# Substitutions in a minibinder against bacterial NAD kinase

The target was a bacterial NAD kinase, the enzyme that phosphorylates NAD to make NADP. Its site combined an exposed strand edge, neighbouring loops and a helix bearing hydrophobic and basic side chains.

Target sequence: MKIGVFSGSNDINSLSTYEEEVINYLKANNIIIYLDNRLKDILRSNNFKLLNDVKDIDVLFTIGGDGTLLRAIPFIKNSKVPILGINTGQLGFLTSLNKELLIEGLEMFFKKQYVLIKRSLIRVNLKPENPEIISFPYALNEVSINRKNTSSMLSIKTIIDKNLLTTYWSDGLIISTPTGSTGYSLSSGGPILSPDTKVTILNPIAPHNISIRPLIVRDTSEIEIKVTGRSKDQLIFLDNRKFSIPNGCSIKISKASFCINTIQLDGNDFFKTLRNKLFWGIDMRNRQ

Starting minibinder, 87 residues: SRSLEEELDLRSISDEEIDELLQEFLDFAREQDADVDLVRSVLDSYRRFFREFREHADSSGRYYVTIQMEPLPNGNILMEEQIIRRR

Modelled complex:
Amino acid sequence: MKIGVFSGSNDINSLSTYEEEVINYLKANNIIIYLDNRLKDILRSNNFKLLNDVKDIDVLFTIGGDGTLLRAIPFIKNSKVPILGINTGQLGFLTSLNKELLIEGLEMFFKKQYVLIKRSLIRVNLKPENPEIISFPYALNEVSINRKNTSSMLSIKTIIDKNLLTTYWSDGLIISTPTGSTGYSLSSGGPILSPDTKVTILNPIAPHNISIRPLIVRDTSEIEIKVTGRSKDQLIFLDNRKFSIPNGCSIKISKASFCINTIQLDGNDFFKTLRNKLFWGIDMRNRQ
Amino acid sequence: SRSLEEELDLRSISDEEIDELLQEFLDFAREQDADVDLVRSVLDSYRRFFREFREHADSSGRYYVTIQMEPLPNGNILMEEQIIRRR
Repeated sequence: MKIGVFSGSNDINSLSTYEEEVINYLKANNIIIYLDNRLKDILRSNNFKLLNDVKDIDVLFTIGGDGTLLRAIPFIKNSKVPILGINTGQLGFLTSLNKELLIEGLEMFFKKQYVLIKRSLIRVNLKPENPEIISFPYALNEVSINRKNTSSMLSIKTIIDKNLLTTYWSDGLIISTPTGSTGYSLSSGGPILSPDTKVTILNPIAPHNISIRPLIVRDTSEIEIKVTGRSKDQLIFLDNRKFSIPNGCSIKISKASFCINTIQLDGNDFFKTLRNKLFWGIDMRNRQ
Repeated sequence: SRSLEEELDLRSISDEEIDELLQEFLDFAREQDADVDLVRSVLDSYRRFFREFREHADSSGRYYVTIQMEPLPNGNILMEEQIIRRR
């Protein structure tokens, strides 16, 4: 078995305890190990290969939080290589293994005591095209549009399935997958949805219009938006990737033709994570 | 157009009450010629959420959910959810 290891740590001088435990476990089990650039540079052993090509691996391990897993998505692309998220802190919505149960969880993984969660993505198509986006025009959690300057609001003309829906007058607009419903969309008052729900959420950021509410559409719907404001440029985010777009840019948003596969170890699921997050004192009255 | 709006005590709601509420939203969607499959998909997500939350809600406070749903003529749904903790 060939396993890639991708870590979110920026420490160029040393491994974390987690990185050491995972790598040592894999070595003890005769795994062919592919390491990211930082890990490879620290370890400098001929026993490890450089993680360059998703075709070289059967599974990717991420070490960090949900954000680290999101950063690995452009490397995984449409390969269907499954991702095991190892959280160095509290268990998140995309990660399935934490430090308290690291060895037990690794044993479960090698015993195949898990399911794959297929997670839909959304794809963007911009006019004019953006060369930085074309290489991977997808988001697992959300696409968001934000004003570049804080002095004025945006006008976001929104068309769904060739019908004008409305023009949002707001700080921005979030277009979220169900996976993303517990992320940025939630902070803006969006509904919480399980990852297997076949919908897309449109959620305005700080709307100034009367009676603007989150909108749920079929994930088969085609969404077209045109973004105008006072600035020469506006911002688009694909998950954690930030880009500048010209004022008046047209954006077509639809479901991607492929899914990302994440590994969910037996006994861990979306609702268990959600319950634990709510129990730890999240103030529900402050949710949008 | 008409919307449905419900407030639920998450600690005390029974499975039967959850199912009745969800059927009420479904029936409302049918009356509005909405996309029933879309509505059912959303309601199934909420059914699982309510059951999990009720099972593990602590006794230090009360939790309420307000759900507002308005099916639109094009089959899409305006939807709001608030979870409120009261002492």

At the start, binder strand 3 paired with the backbone of target Pro214 and Ile216, while binder helix 2 ran from target Val199 and Arg218, past Ser194, to Phe271 and Arg275. All structures and binding outcomes here were predicted by computation, and none was measured. Every substitution was made on the binder, and each variant was built from and compared with the working design, the best one up to that point.

## Gly75→Thr and Met79→Trp

In strand 3, Gly75 had grazed target Arg218, while Met79 had rested on Ile216 and shared a backbone hydrogen bond with Pro214. The variant was predicted to bind worse and was dropped.

Trp79 spread over target Ile212 through Leu215, the binder shifted, and its Ile77 lost the backbone bond to Ile216. The indole may have been too bulky to preserve the strand pairing, though Thr75 could have contributed.

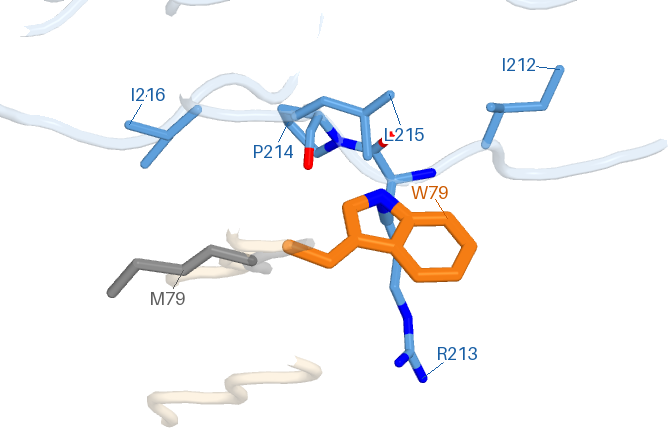
Met79→Trp near target Ile212 through Ile216, with the old side chain gray, the new one orange and target residues blue. Here and below, any dashes link polar atoms that lie close in one sampled model; some don't hold up in repeat predictions, and the text doesn't count them.

## Ser41→Arg, Glu52→Ser and Glu81→Gln

On helix 2, Ser41 had brushed target Thr197 and Lys198, and Glu52 had touched Phe271 and formed a salt bridge with Arg275. Glu81, in strand 3, had hydrogen-bonded to the target's Ile192 backbone. The modelled interaction got stronger, and this became the working design.

Arg41 reached the backbone of target Lys198 and lay against Lys198 and Val199. Ser52 kept the Phe271 contact and hydrogen-bonded to Arg275, while Gln81 kept its bond and added packing on Pro191 and Ile192. Better coverage of the target's loops plausibly helped, but no single substitution could be credited.

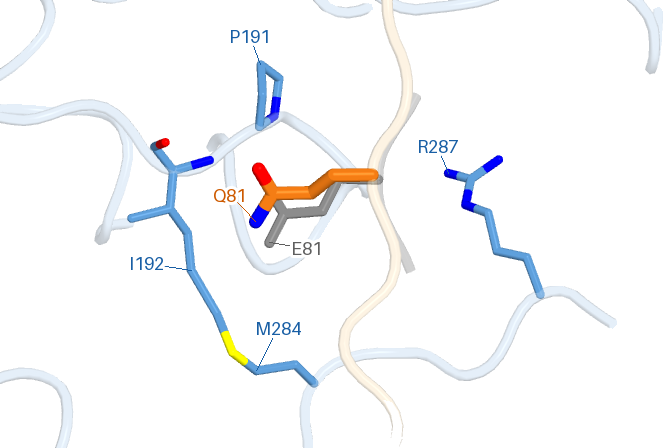
Glu81→Gln with target Pro191, Ile192, Met284 and Arg287.

## Glu55→Ala, Leu78→Trp and Ile84→Glu

Glu55, on helix 2, had lacked a steady partner. In strand 3, Leu78 had packed against target Arg213 and Leu215, and Ile84 had just reached Asn286. This variant came out far behind in the prediction.

It could not be placed reliably on the target, leaving no contacts to interpret. Crowding by tryptophan at the paired strand was one possible cause.

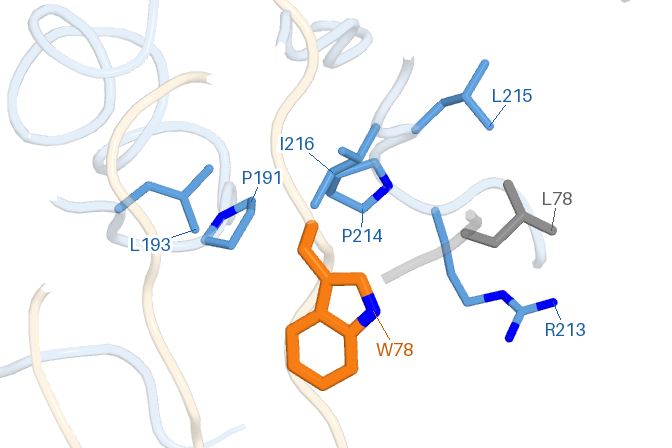
Leu78→Trp, overlaid on the earlier design's pose, near target Arg213, Pro214 and Leu215.

## Ser59→Ile and Met79→Tyr

Loop residue Ser59 had made no lasting contact, and Met79 had sat against target Ile216. The prediction was for a much weaker binder, so neither substitution was kept.

Ile59 reached target Phe279, and Tyr79 added Pro191 to methionine's contacts. New hydrogen bonds appeared elsewhere, but binder Gln81 lost its bond to the Ile192 backbone. A hydroxyl may have suited this nonpolar spot poorly, although the contacts did not explain so large a drop.

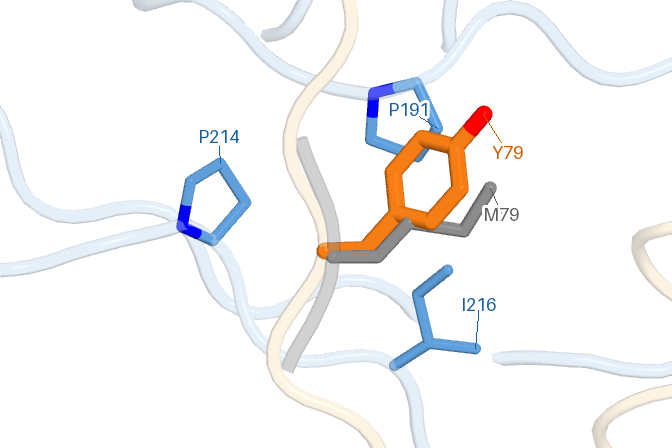
Met79→Tyr with target Pro191, Pro214 and Ile216.

## Phe53→Leu and Ser59→Asp

Phe53, on helix 2, had leaned on target Arg275 and Leu278, while Ser59 had no steady partner. Predicted binding was about the same, and the working design stayed.

Leu53 retained Arg275 but lost Leu278, and Asp59 found no partner. The aromatic ring therefore seemed dispensable.

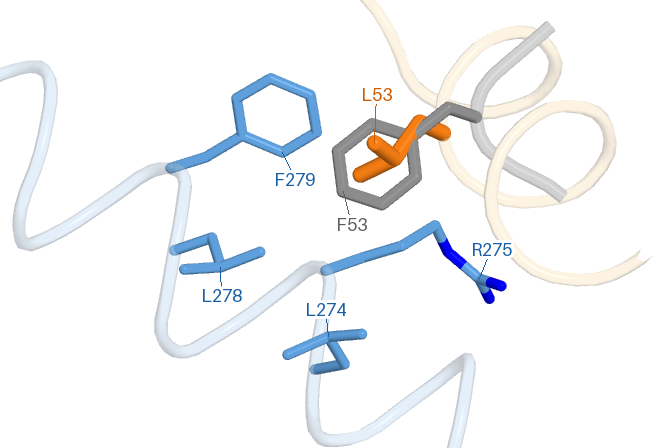
Phe53→Leu beside target Leu274, Arg275, Leu278 and Phe279.

## Asp35→Ser, Leu38→Tyr and Arg85→Gln

Loop residue Asp35 had formed a salt bridge with target Arg218, and Leu38, on helix 2, had nestled among Val199, Ile216, Val217 and Arg218. Arg85, in strand 3, had made no steady contact. The variant was predicted to bind far worse.

No dependable bound arrangement emerged. Tyrosine may have overfilled the leucine's niche, and removing the charge opposite Arg218 may have added to the cost.

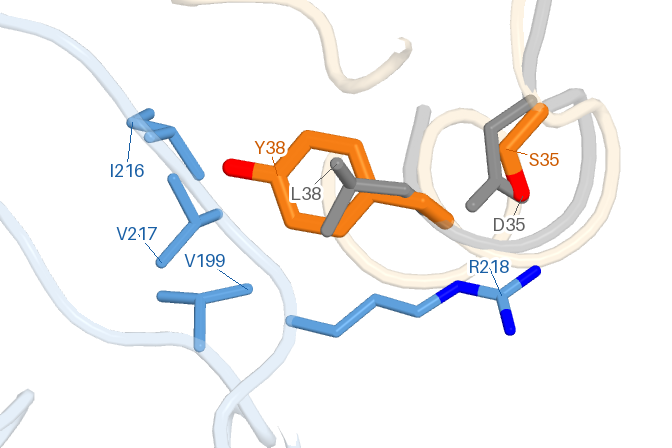
Leu38→Tyr and Asp35→Ser, overlaid on the earlier design's pose, with target Val199, Ile216, Val217 and Arg218.

## Arg41→Met, Ser45→Ala and Phe53→Leu

Along helix 2, Arg41 had engaged target Lys198 and Val199, Ser45 had hydrogen-bonded to the side chain and backbone of Ser194, and Phe53 had touched Arg275 and Leu278. The modelled interaction got much weaker.

Met41 still touched target Lys198 but made no backbone bond, Ala45 only skimmed Ser194, and Leu53 moved to Phe279. Since Phe53→Leu had been tolerated earlier, the hydrogen bonds lost at binder positions 41 and 45 were the likelier cause.

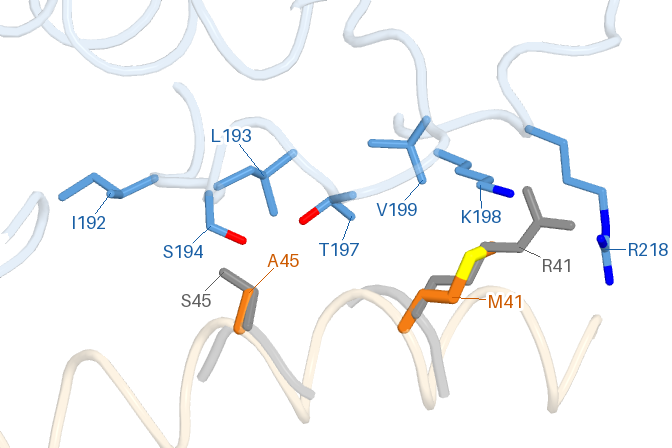
Arg41→Met and Ser45→Ala near target Ser194, Thr197, Lys198 and Val199.

## Phe49→Leu, Gly61→Val and Gln82→Arg

Phe49, on helix 2, had rested on target Phe271 and Leu274. Loop residue Gly61 had no stable contact, and Gln82, in strand 3, had grazed Asn286. The variant came out ahead in the prediction, and all three substitutions were carried forward.

Leu49 kept target Phe271, Val61 made no steady contact, and Arg82 lay against Arg285 despite their like charges. These contacts offered no clear explanation for the gain.

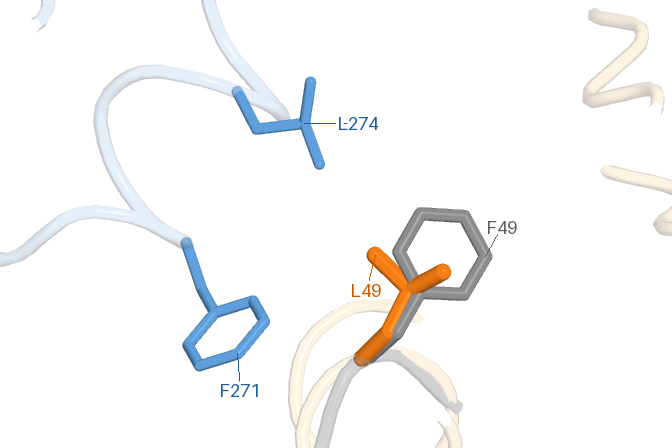
Phe49→Leu with target Phe271 and Leu274.

## His56→Ala, Asp58→Thr and Leu78→Trp

His56, on helix 2, had touched target Arg275, loop residue Asp58 had no regular partner, and Leu78 had covered Arg213 and Leu215. The result was expected to be a weaker binder and was set aside.

Ala56 and Trp78 kept the same partners, and Thr58 gained none, so the contacts did not explain the loss. Trp78 was a suspect, having also appeared in an earlier losing variant.

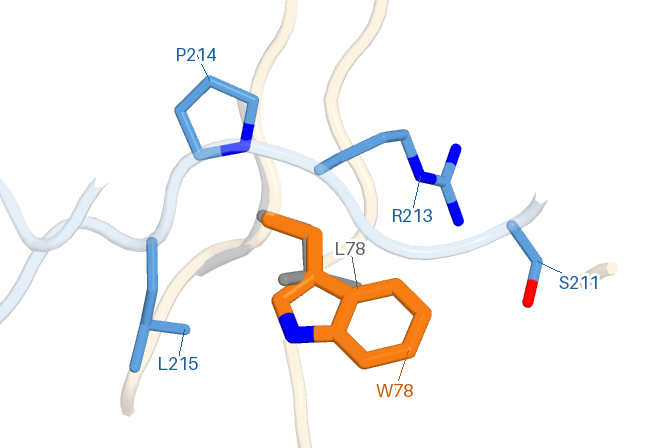
Leu78→Trp beside target Ser211, Arg213, Pro214 and Leu215.

## Glu17→Asp, His56→Ala and Ala57→Gln

Neither Glu17, on helix 1, nor loop residue Ala57 had steadily touched the target, whereas His56 had met Arg275. The prediction was essentially unchanged, and the substitutions were not adopted.

Ala56 touched target Arg275 and Phe279, while the other two remained unengaged. Histidine appeared unnecessary, making it a less likely source of the preceding loss.

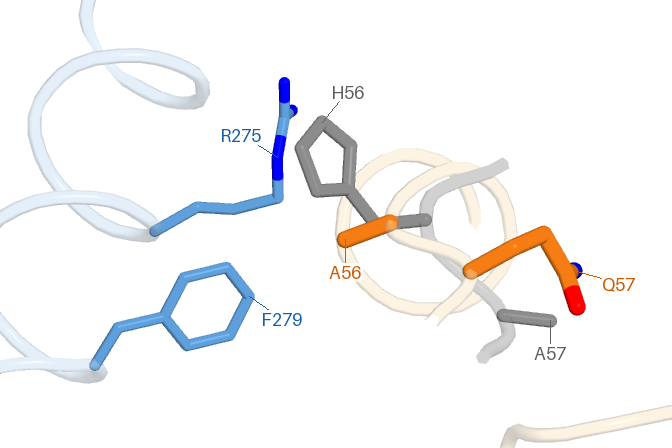
His56→Ala and Ala57→Gln with target Arg275 and Phe279.

## Asp58→Thr and Met79→Phe

Asp58 had lacked a partner, and Met79 had combined packing on target Ile216 with a backbone bond to Pro214. This pair was predicted to bind better and entered the working design.

Phe79 preserved both interactions, and Thr58 made no steady contact. Binder Tyr46 and Gln81 gained hydrogen bonds to the backbones of target Ile192 and Gly190, respectively, and binder Glu80 settled against Pro214. A ring without tyrosine's hydroxyl or tryptophan's bulk may have seated the strand better, though its effect was not isolated. Thr58's presence in an improved variant also added to the suspicion about Trp78.

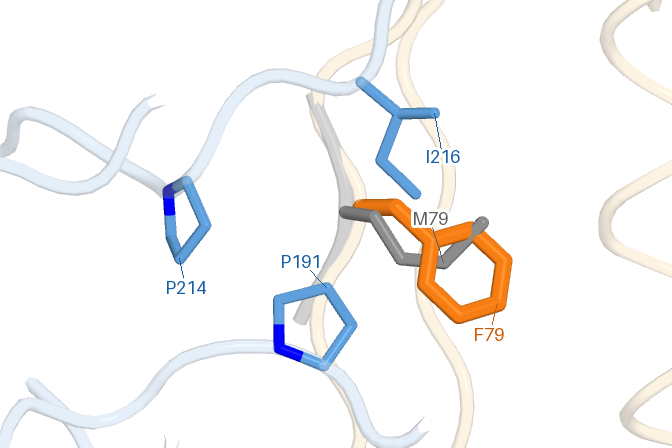
Met79→Phe with target Pro191, Pro214 and Ile216.

## Leu38→Ile and Glu70→Ser

Leu38 had contacted target Val199 and Ile216 through Arg218, and Glu70, in strand 2, had formed a salt bridge with Arg213. The prediction put this variant far behind.

Ile38 lost target Val199 and Ile216, Ser70 made only a hydrogen bond to Arg213, and the newly gained contacts of binder Tyr46, Glu80 and Gln81 disappeared. Isoleucine branches closer to the backbone and probably filled the niche less well, although the lost charge could also have mattered.

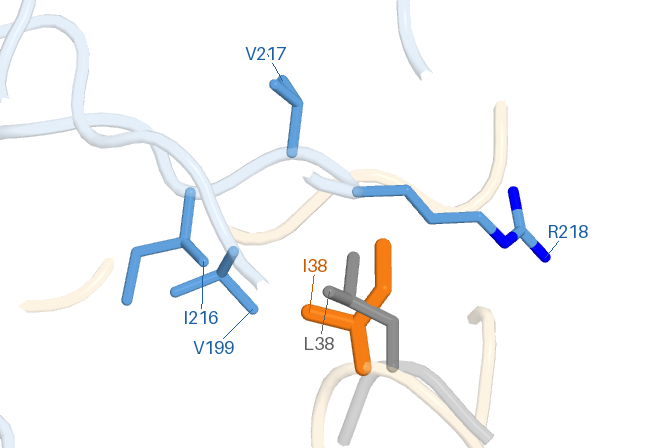
Leu38→Ile among target Val199, Ile216, Val217 and Arg218.

## Asp37→Glu, Arg41→Tyr and Glu80→Trp

On helix 2, Asp37 had formed a salt bridge with target Arg218, and Arg41 another with Asp219 alongside its Lys198 backbone bond. Glu80, in strand 3, had lain against Arg213 and Pro214. The modelled interaction got weaker.

Glu37 scarcely reached target Arg218, and Tyr41 kept its packing but lost both polar links. Trp80 added Gly189, while binder Gln81 lost its Pro191 contact and Ile192 bond, and Glu70 its salt bridge. The added contacts apparently could not offset the polar ones lost.

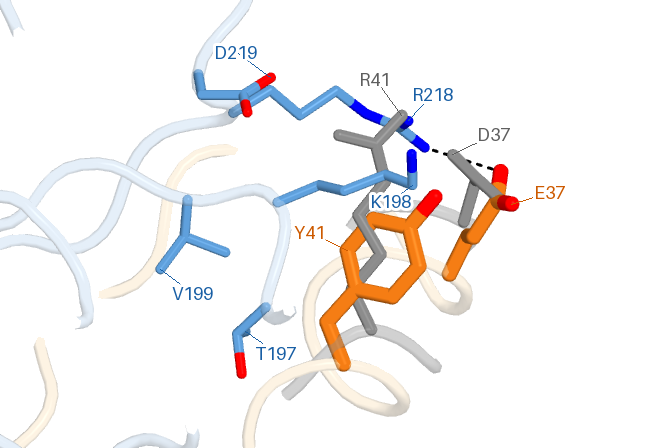
Arg41→Tyr and Asp37→Glu near target Lys198, Val199, Arg218 and Asp219.

## Glu16→Ala and Gln68→Tyr

Glu16, on helix 1, had no steady target contact, and Gln68, in strand 2, had only brushed Arg213. The variant was expected to be a stronger binder, and both substitutions were kept.

Tyr68 packed against target Arg213 and binder Tyr46 against Ile192, while Ala16 stayed unengaged. Aromatic rings often lie favorably against arginine, which may explain a gain that came despite binder Glu70 losing its salt bridge to Arg213.

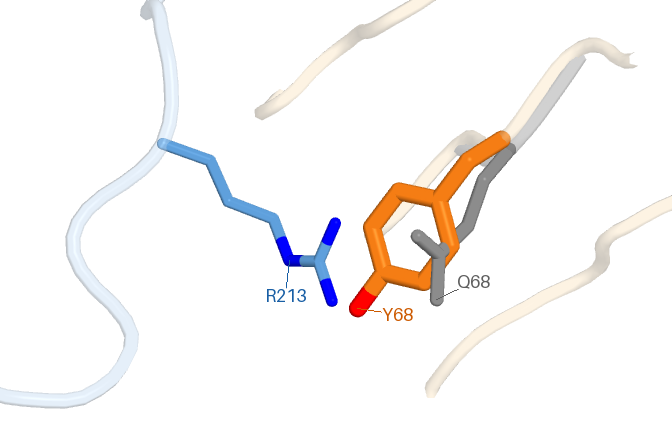
Gln68→Tyr beside target Arg213.

## Ser45→Arg, Phe53→Asp and Leu78→Tyr

Ser45 had hydrogen-bonded to target Ser194, Phe53 had rested on Leu274 and Arg275, and Leu78 on Arg213 and Leu215. Predicted binding was far worse, and the variant was discarded.

Its position on the target was too uncertain to read. Arginine may have crowded the serine's space, aspartate may have put charge against a hydrophobic patch, and position 78 may again have disfavored a ring.

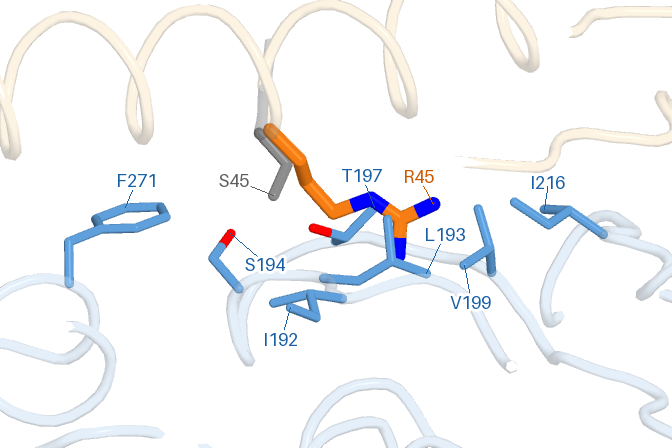
Ser45→Arg, overlaid on the earlier design's pose, near target Leu193, Ser194, Thr197 and Phe271.

## The final design

The best design was the Glu16→Ala and Gln68→Tyr variant, predicted to bind far better than the start. It also carried Ser41→Arg, Phe49→Leu, Glu52→Ser, Asp58→Thr, Gly61→Val, Met79→Phe, Glu81→Gln and Gln82→Arg.

Final sequence: SRSLEEELDLRSISDAEIDELLQEFLDFAREQDADVDLVRRVLDSYRRLFRSFREHATSSVRYYVTIYMEPLPNGNILFEQRIIRRR

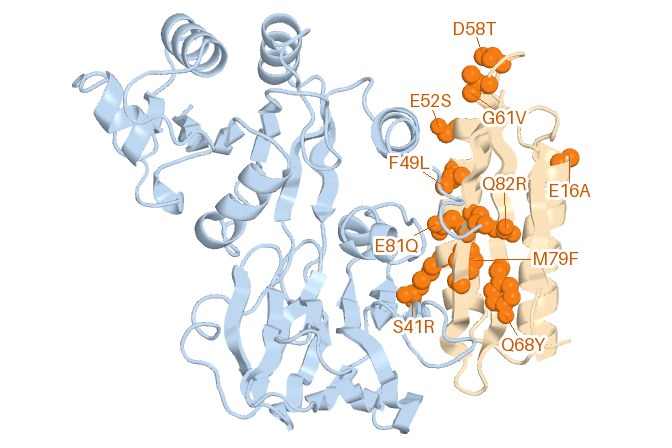
The final complex, with the target pale blue, the binder pale orange and side chains that differ from the start as orange spheres.

## What this target wants from a binder

Substitutions always came in groups, so preferences at single positions remain inferences. The predictions favored a strand paired through binder positions 77 and 79 with target Ile216 and Pro214, carrying leucine at 78, phenylalanine at 79 and glutamine at 81 to bond with the target's Gly190–Ile192 loop. Tyrosine at binder position 68 suited target Arg213.

Along helix 2, they favored aspartate at 37 facing target Arg218, leucine at 38 against Val199 and Ile216, arginine at 41 reaching Lys198 and Asp219, and a small hydrogen-bonding serine at 45 beside Ser194. Binder Tyr46 and Arg48 also bonded to this loop region but were never varied. The helix end facing target Phe271 and Arg275 was more forgiving, accepting smaller side chains at 49, 52, 53 and 56.

The predictions disfavored variants with aromatic residues at binder position 78, tryptophan or tyrosine at 79, isoleucine or tyrosine at 38, or replacements that removed the hydrogen bonds at 41 and 45. Extra bulk tended to fare poorly when existing bonds to the target's backbone were lost with it.